# Mutating a minibinder against a Bacteroidota TonB C-terminal domain-containing protein

A tryptophan sits on a loop of this target, offering a binder both a broad aromatic ring to pack against and a stretch of backbone for hydrogen bonds. The target is a TonB C-terminal domain-containing protein from Bacteroidota, and the sequence used may be just one domain of it. The starting design was a 66-residue minibinder with two helices.

Target sequence: MMITLLKLGLKTKRNFLFSQIQRQTKRLIMLSLIMFLPSGLFAQTEPEFIQNWTPLEEAAFHFDVMYAVVKCNPVAKPVVLMNAFNEGGAHAKVGFKLAISDASGNKADVEIPLFSTKLGDMFIASCNSDDHAYLRFPVPAGIEAATMKIAITYTTGS

Starting binder: MTEKEAVRLVMALKRADFRSAMRELRRIKKNSTGENAAEAERLEQEASKEYYRTMTALTALLKELQ

Predicted starting complex, target first:
């Protein structure tokens, strides 16, 4: 009797733990399916990601900005790629002042000069195109690419 | 709807979906350990690569529709 009750107790604990692990696994599977369902074409060589796309503070400015830190090819020095989405900004031109710091306390500043924008505009920097090249820049000298963070301040124009 | 407007809409929807998926993957990674946390990290990187491929291709298409 005691061995049978112990086996039932162990079986119950395993089933509960298995159910929780299965729930997380199902969430990951569903997210995988959602993210990859529309992929139809094998695109060009993608960069090596040192940091995945990281959103910057969205603030009341109505721009949605993300950055990634990548190597565009295996021997290239790291670069920052930015993308931005104008969700309703009132200004005809915007720019970015970027305060960059790393985990060792090194600091640098980068300025993205004013560029033209309107509601719904999407700006996508890439490794291999001049499209939005002002949103691609080298990781500043002395900054650790793997630990860098960006603080953004917007500038405006007419 | 013009072709240009349709491409812009697809890009906006892809961005919104990607941001939502990345937020959830980061939450899973933070709240999980071991194999599930490692899988969430792997999926973040795979999603980042797919986002790059898709958005750069759509940008090129948008340019051709000028």
């Amino acid at each position: 009797m005691m061995i049978t009750l112990l086996k039932l107790g162990l079986k119950t604990k395993r089933n509960f733990l298995f159910s929780q692990i299965q729930r997380q696994t199902k969430r990951l599977i569903m997210l995988s399916l959602i993210m990859f369902l529309p992929s139809g074409l094998f695109a060009q060589t993608e960069p090596e990601f040192i940091q995945n796309w990281t959103p910057l503070e969205e603030a009341a400015f109505h721009f949605d900005v993300m950055y990634a830190v990548v190597k565009c090819n295996p021997v290239a020095k790291p670069v920052v790629l930015m993308n931005a989405f104008n969700e309703g900004g009132a200004h005809a031109k915007v720019g970015f002042k970027l305060a960059i710091s790393d985990a060792s306390g090194n600091k640098a500043d980068v300025e993205i000069p004013l560029f033209s924008t309107k509601l719904g505009d999407m700006f996508i920097a890439s490794c291999n195109s001049d499209d939005h090249a002002y949103l691609r820049f080298p990781v500043p000298a002395g900054i650790e690419a793997a630990t860098m963070k960006i603080a953004i301040t917007y500038t405006t124009g007419s | 709807m013009t072709e240009k407007e349709a491409v812009r809409l697809v890009m906006a929807l892809k961005r919104a979906d990607f941001r939502s998926a990345m937020r959830e993957l980061r939450r899973i990674k933070k709240n999980s350990t071991g194999e599930n946390a490692a899988e969430a990290e792997r999926l973040e990187q795979e999603a980042s690569k797919e986002y790059y491929r898709t958005m750069t291709a759509l940008t090129a298409l948008l340019k051709e529709l000028q």

The structures and binding effects described here were all computed, and only experiments could confirm them.

That tryptophan is the target's W53. In the starting model, the binder's F18, Y51 and Y52 packed against it, while binder R15 and R19 formed salt bridges with target D64. A script chose the mutations, all in the binder, and each trial was compared with the parent, meaning the best design so far.

## Trial 1: T56Q

The T56Q change seemed to do nothing to predicted binding. The threonine, on helix 2, had packed against target S126, which the longer glutamine only grazed. That contact probably contributed little, and the starting design remained the parent.

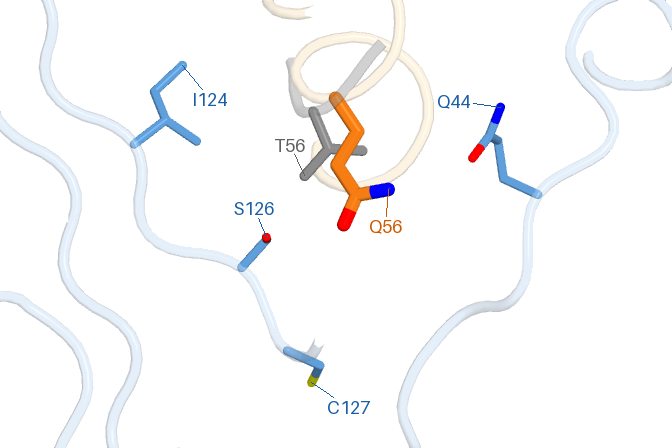
T56Q near target I124, S126 and C127, with the old side chain in gray, the new one in orange and target residues in blue. Throughout, dashed lines are the polar contacts of just the one model drawn; the discussion ignores those that don't recur across predictions.

## Trial 2: A12E, D17Q and Y52W

For A12E, D17Q and Y52W together, predicted binding was far lower. On helix 2, Y52 had nestled among target P47, W53, L81 and S126 and hydrogen-bonded to the backbone of C127. Tryptophan, bulkier and without a hydroxyl, lost that bond and lay against target T45, E46, P47 and F49 instead.

On helix 1, E12 kept alanine's contact with target F85, and Q17 lost a faint touch on I34 and M35. The displaced ring is the likeliest culprit, though it was not tested alone. The set was dropped.

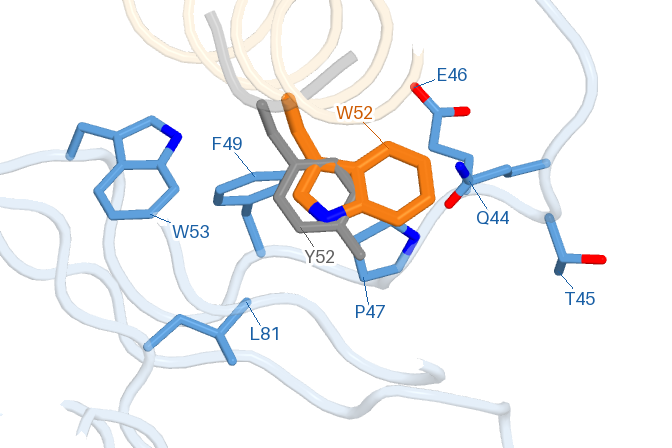
Y52W with target T45, E46, P47, F49, W53 and L81.

## Trial 3: A21Y

A21Y left the design a stronger binder in the model. The helix 1 alanine had packed against target M35, yet the tyrosine found no consistent partner. The pose shifted, and binder A12 lost contact with target F85. These contacts do not explain the gain. The A21Y design became the parent.

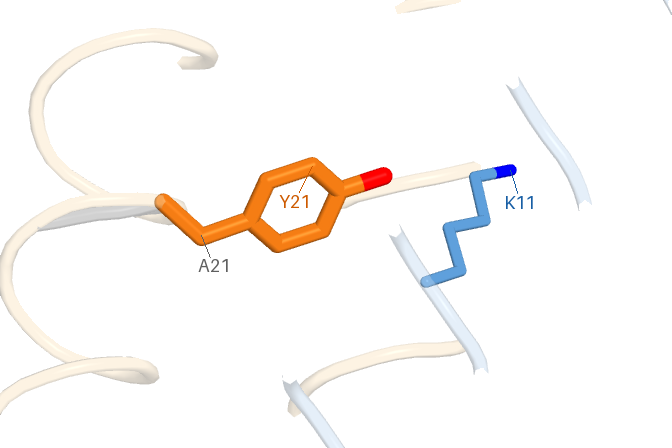
A21Y near target K11, with the old binder overlaid on the new pose.

## Trial 4: Q45H

Q45H appeared inconsequential for predicted binding. The helix 2 glutamine had only brushed target F49 and N52, whereas histidine, with its polar ring, packed on F49 and hydrogen-bonded to N52. In the shifted pose, binder S48 also gained a hydrogen bond to the backbone of target W53. The extra contacts brought no clear benefit, so the parent stayed.

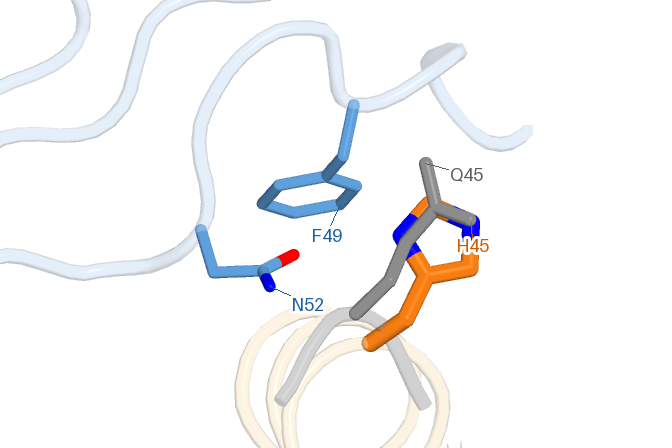
Q45H beside target F49 and N52.

## Trial 5: E3A, Q45L and A60I

The E3A, Q45L and A60I changes seemed to make no difference to modelled binding. Leucine packed against target F49, a natural partner for a hydrophobic side chain, and the pose shifted. Positions 3 and 60 had no lasting target contact before or after. Position 45 looked tolerant of quite different chemistries, and none of these mutations was kept.

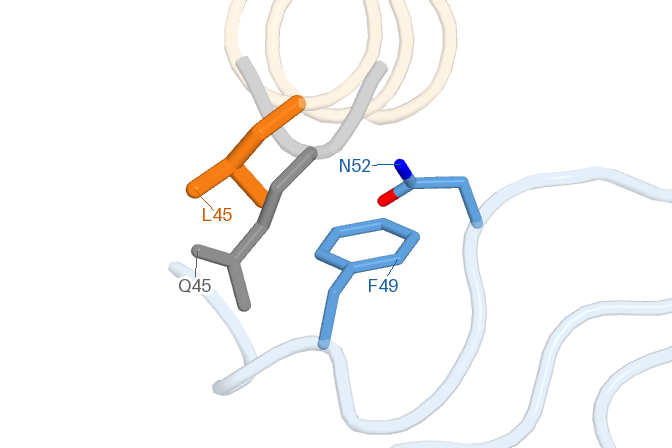
Q45L beside target F49 and N52.

## Trial 6: E44K, K49L and R53A

For E44K, K49L and R53A, all on helix 2, predicted binding was lower. Alanine removed the salt bridge from binder R53 to target E46. L49 kept lysine's packing on target E46 and F49 and added P47, while position 44 still only skimmed target N52.

The pose moved, and new hydrogen bonds from binder E41 and S48 to target N52 did not rescue the design. Removing two positive charges beside the acidic E46 may have been the cost. The parent was retained.

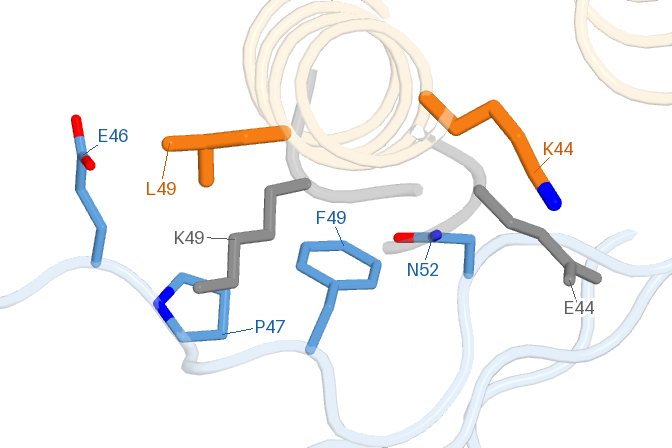
K49L and E44K with target E46, P47, F49 and N52.

## Trial 7: S48V, R53N and T59F

S48V, R53N and T59F left the design a much weaker predicted binder, with no reliable pose from which to read new contacts. In the parent, S48 had fitted against target F49, N52 and W53, R53 had paired with target E46, and T59 had lightly touched target I124 and D131.

A branched valine might crowd the serine's spot, and asparagine cannot form a salt bridge, but both explanations are guesses. All three helix 2 mutations were discarded.

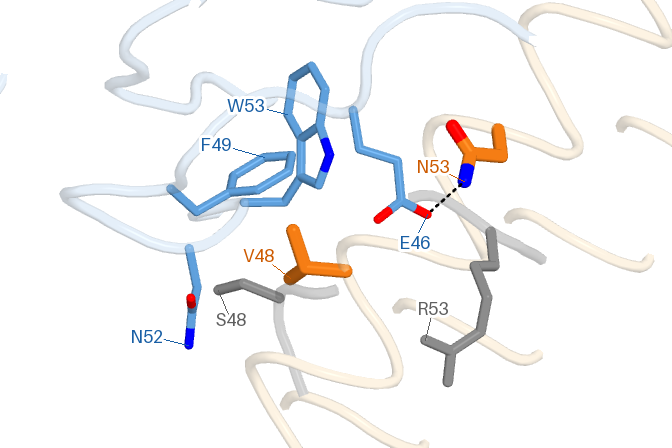
S48V and R53N with target E46, F49, N52 and W53.

## Trial 8: E44Q

E44Q appeared neutral for predicted binding. Like the glutamate, the glutamine made only glancing contact with target N52, so the charge here probably mattered little. As the pose shifted, binder E41 gained a hydrogen bond to target N52 and binder R26 lost one to the backbone of target W53. The parent was unchanged.

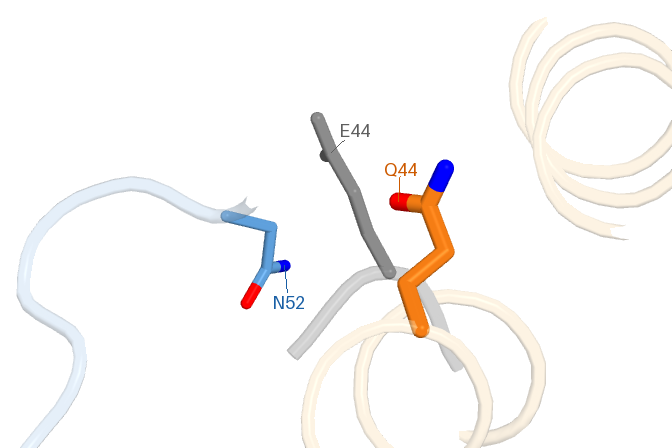
E44Q beside target N52.

## Trial 9: R19F, L43W and R53Q

The R19F, L43W and R53Q changes seemed to hurt predicted binding badly. On helix 1, F19 kept arginine's packing on target D64 and M66 and added P55, but lost the salt bridge to D64. Q53 traded the salt bridge with target E46 for a faint touch. Position 43 stayed clear of the target, and the pose shifted.

Replacing binder R53 had again coincided with a decline, though always alongside other mutations. The set was dropped.

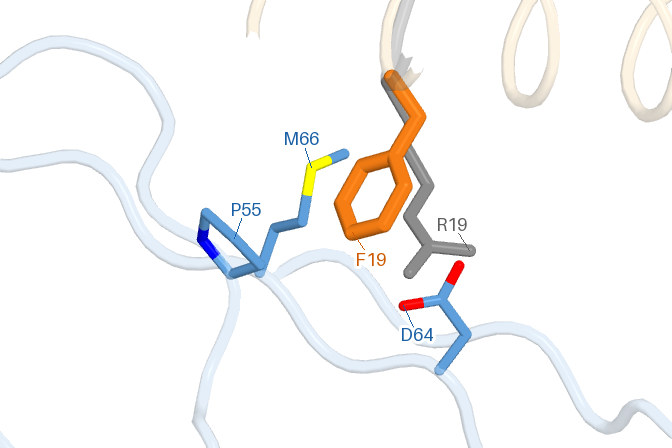
R19F with target P55, D64 and M66, with the old binder overlaid on the new pose.

## Trial 10: R19S

For R19S, predicted binding held steady. The short serine gave up both the packing on target D64 and M66 and the salt bridge, while in the shifted pose binder Q45 hydrogen-bonded to the backbone of target F49. The R19 salt bridge thus looked dispensable, making its loss alone a poor explanation for trial 9. The parent kept its arginine.

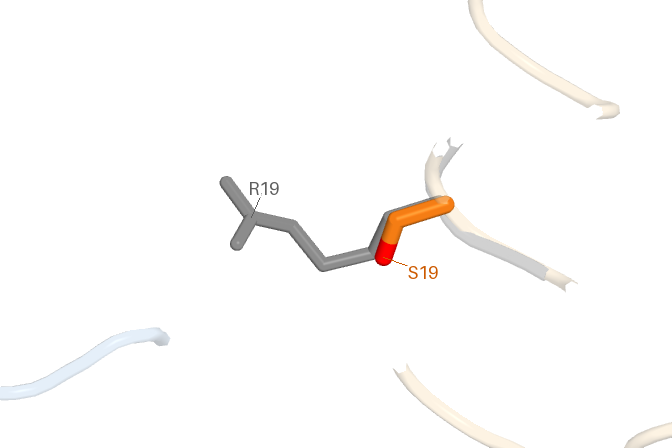
R19S with the old binder overlaid on the new pose and no target residue close enough to draw.

## Trial 11: V10I

V10I left the design about as good a binder in the model. The helix 1 valine had no regular partner, and the slightly larger isoleucine reached target I34 as the pose shifted. This small hydrophobic addition apparently counted for little and was not kept.

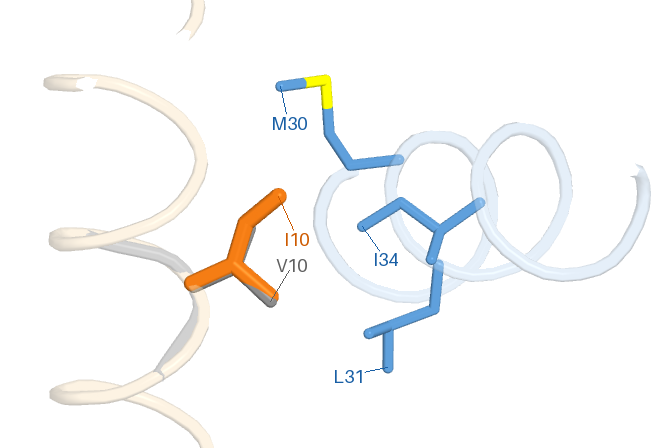
V10I near target M30, L31 and I34, with the old binder overlaid on the new pose.

## Trial 12: K14E, R15F and Q45H

K14E, R15F and Q45H together appeared beneficial to predicted binding. On helix 1, K14 had no steady partner, but glutamate formed a salt bridge with target K26. R15 had packed on target F85 and M122 and made polar bonds to D64 and N83. Phenylalanine surrendered those bonds but packed across target D64, M66, N83, A84, F85 and M122, a largely hydrophobic patch that plausibly suits an aromatic ring. H45 hydrogen-bonded to target N52.

The pose shifted too. Binder A12 regained target F85 and binder R19 and M22 met target P55, while R26 and the backbone of S48 lost hydrogen bonds to target W53. Since Q45H alone had been neutral, the helix 1 pair probably mattered more, though neither was isolated. All three were carried forward with A21Y in the new parent.

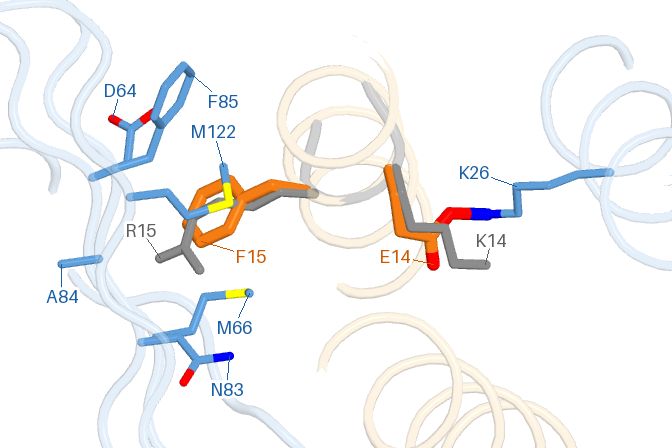
R15F and K14E with target K26, D64, M66, N83, F85 and M122, with the old binder overlaid on the new pose.

## Trial 13: R23L

The R23L change seemed to have no real effect on predicted binding. On helix 1, leucine preserved arginine's packing against target P55 but could not make its hydrogen bond to the backbone of L56. Binder T54 also picked up target M30. The hydrogen bond looked expendable, and the parent stood.

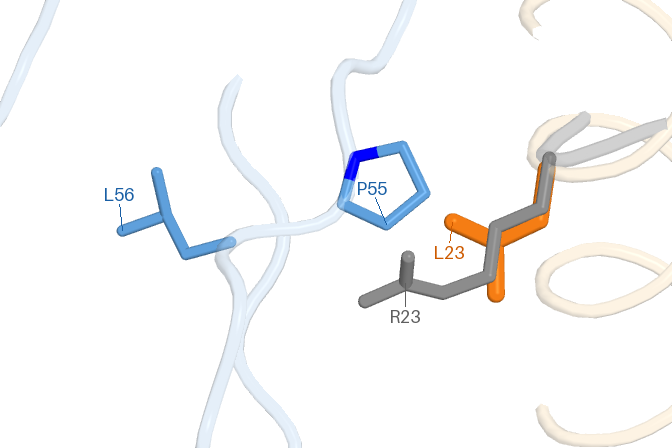
R23L beside target P55 and L56.

## Trial 14: Y21Q, E50D and Y52P

For Y21Q, E50D and Y52P, modelled binding was much lower. In this parent, Y21 lay against target F16, Q20 and R23 and hydrogen-bonded to Q20, and glutamine held none of this. Shortening E50 to aspartate lost its salt bridge with target R27.

P52 only brushed target F49 and W53, abandoning tyrosine's packing on P47, L81 and S126 and its bond to the C127 backbone. Proline also lacks the backbone NH that a helix relies on. With the pose shifting as well, the blame cannot be divided. The set was discarded.

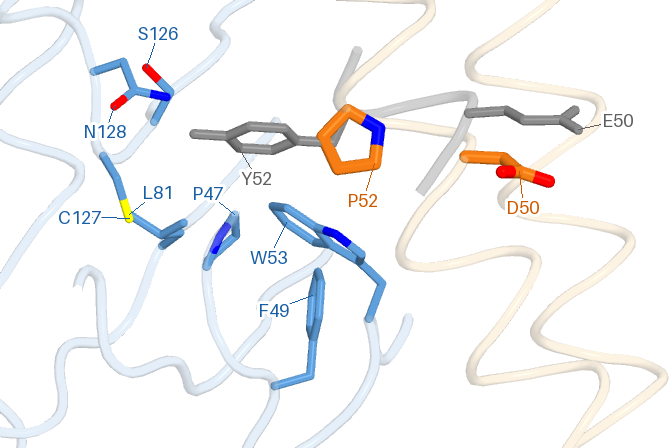
Y52P and E50D with target P47, F49, W53, L81, S126 and C127.

## Trial 15: D17G

D17G left the design an equally good binder by prediction. The helix 1 aspartate had formed a salt bridge with target R23, whereas glycine only grazed target Q22 and K26. Binder L13 gained packing on target K26, and binder R26 bonded to the backbone of target N52 and W53, perhaps compensating. The parent kept D17.

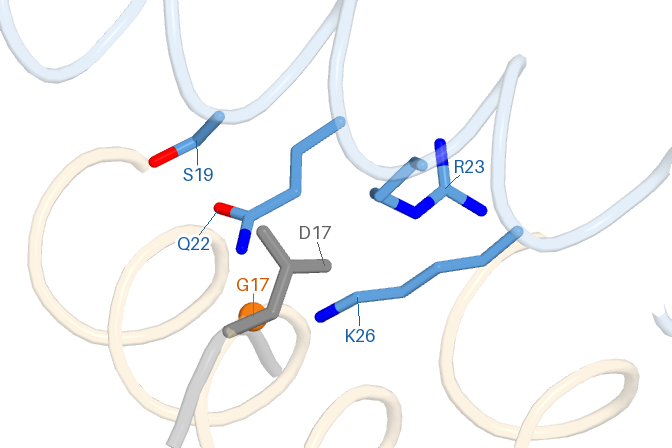
D17G near target S19, Q22, R23 and K26.

## Trial 16: R26L, E39H and L43M

R26L, E39H and L43M appeared immaterial to predicted binding. Binder R26 had packed on target T54, and leucine only skimmed P55. On helix 2, H39 lost glutamate's contacts with target T4 and L8, and M43 exchanged T4 for a light touch on target F16 and Q20. These contacts were probably peripheral, and the parent remained.

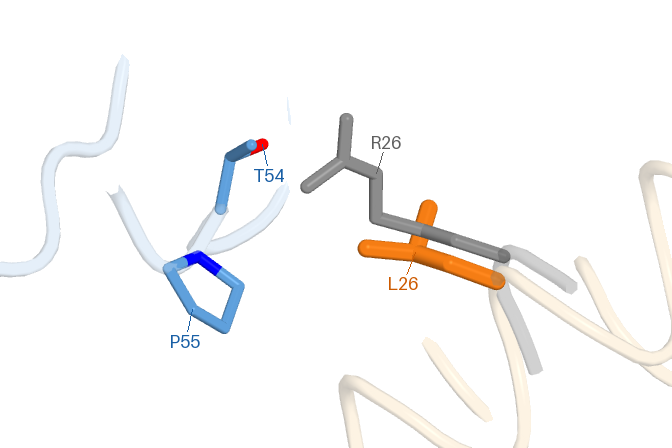
R26L beside target T54 and P55.

## Trial 17: I28A, E44M and A47M

The I28A, E44M and A47M changes seemed neither to help nor to hurt predicted binding. Trimming I28 on helix 1 removed its packing against target L10 and F16. M44 rested on target N52 as glutamate had, and M47 lost alanine's slight contact with target R23. Binder R26 again bonded to the backbone of target N52 and W53, possibly offsetting the losses. Nothing was carried forward.

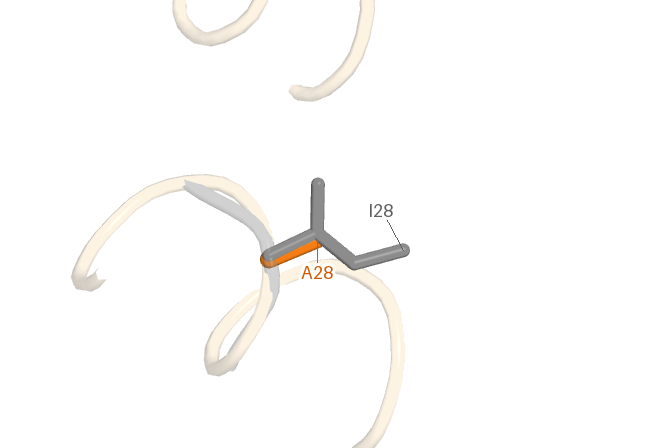
I28A with the old binder overlaid on the new pose and no target residue close enough to draw.

## Trial 18: F15Y, L43D and E50F

For F15Y, L43D and E50F, predicted binding stayed level. Y15 covered the same patch as phenylalanine and added a hydrogen bond to the backbone of target D64. D43 left target T4 and brushed Q20. F50 lost the salt bridge with target R27 but packed against both R27 and L31, and binder T54 reached target I34. Gains and losses may have cancelled, and the parent was kept.

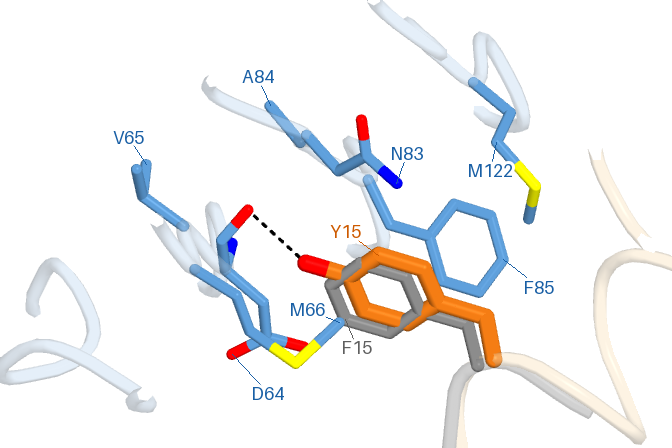
F15Y with target D64, M66, N83, A84, F85 and M122.

## The final design and what the target wants

The best design came from trial 12 and carried K14E, R15F, A21Y and Q45H. It was predicted to bind better than the start, and its interface was modelled with confidence.

Final binder: MTEKEAVRLVMALEFADFRSYMRELRRIKKNSTGENAAEAERLEHEASKEYYRTMTALTALLKELQ

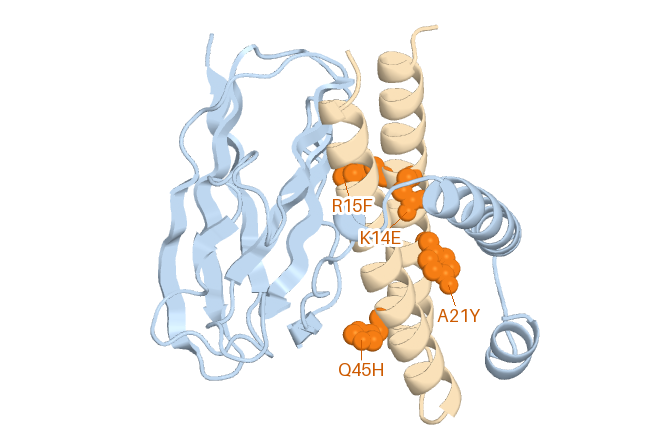
The final complex, with the target in pale blue, the binder in pale orange and side chains that differ from the start as orange spheres.

The predictions favor a core of aromatic side chains. Binder F15 covered the patch around target M66, F85 and M122, where tyrosine also fitted. Binder F18 and Y51, never mutated, packed against target W53 and M66. Tyrosine at 21 was the only mutation to improve predicted binding by itself, and it eventually lay against target F16, Q20 and R23. Tyrosine also looks preferred at 52, where it combined packing with a hydrogen bond to the backbone of target C127.

Around that core, the models favor arginine at binder position 53 facing target E46, glutamate at 14 facing target K26 and, more tentatively, a small serine at 48. Other salt bridges, such as those from binder D17 and R19, could be lost with little predicted cost, and positions 23, 44, 45 and 56 tolerated substitution.

The changes to avoid are tryptophan or proline at 52 and the loss of arginine at 53. Every design containing one of them had lower predicted binding, although each also carried other mutations.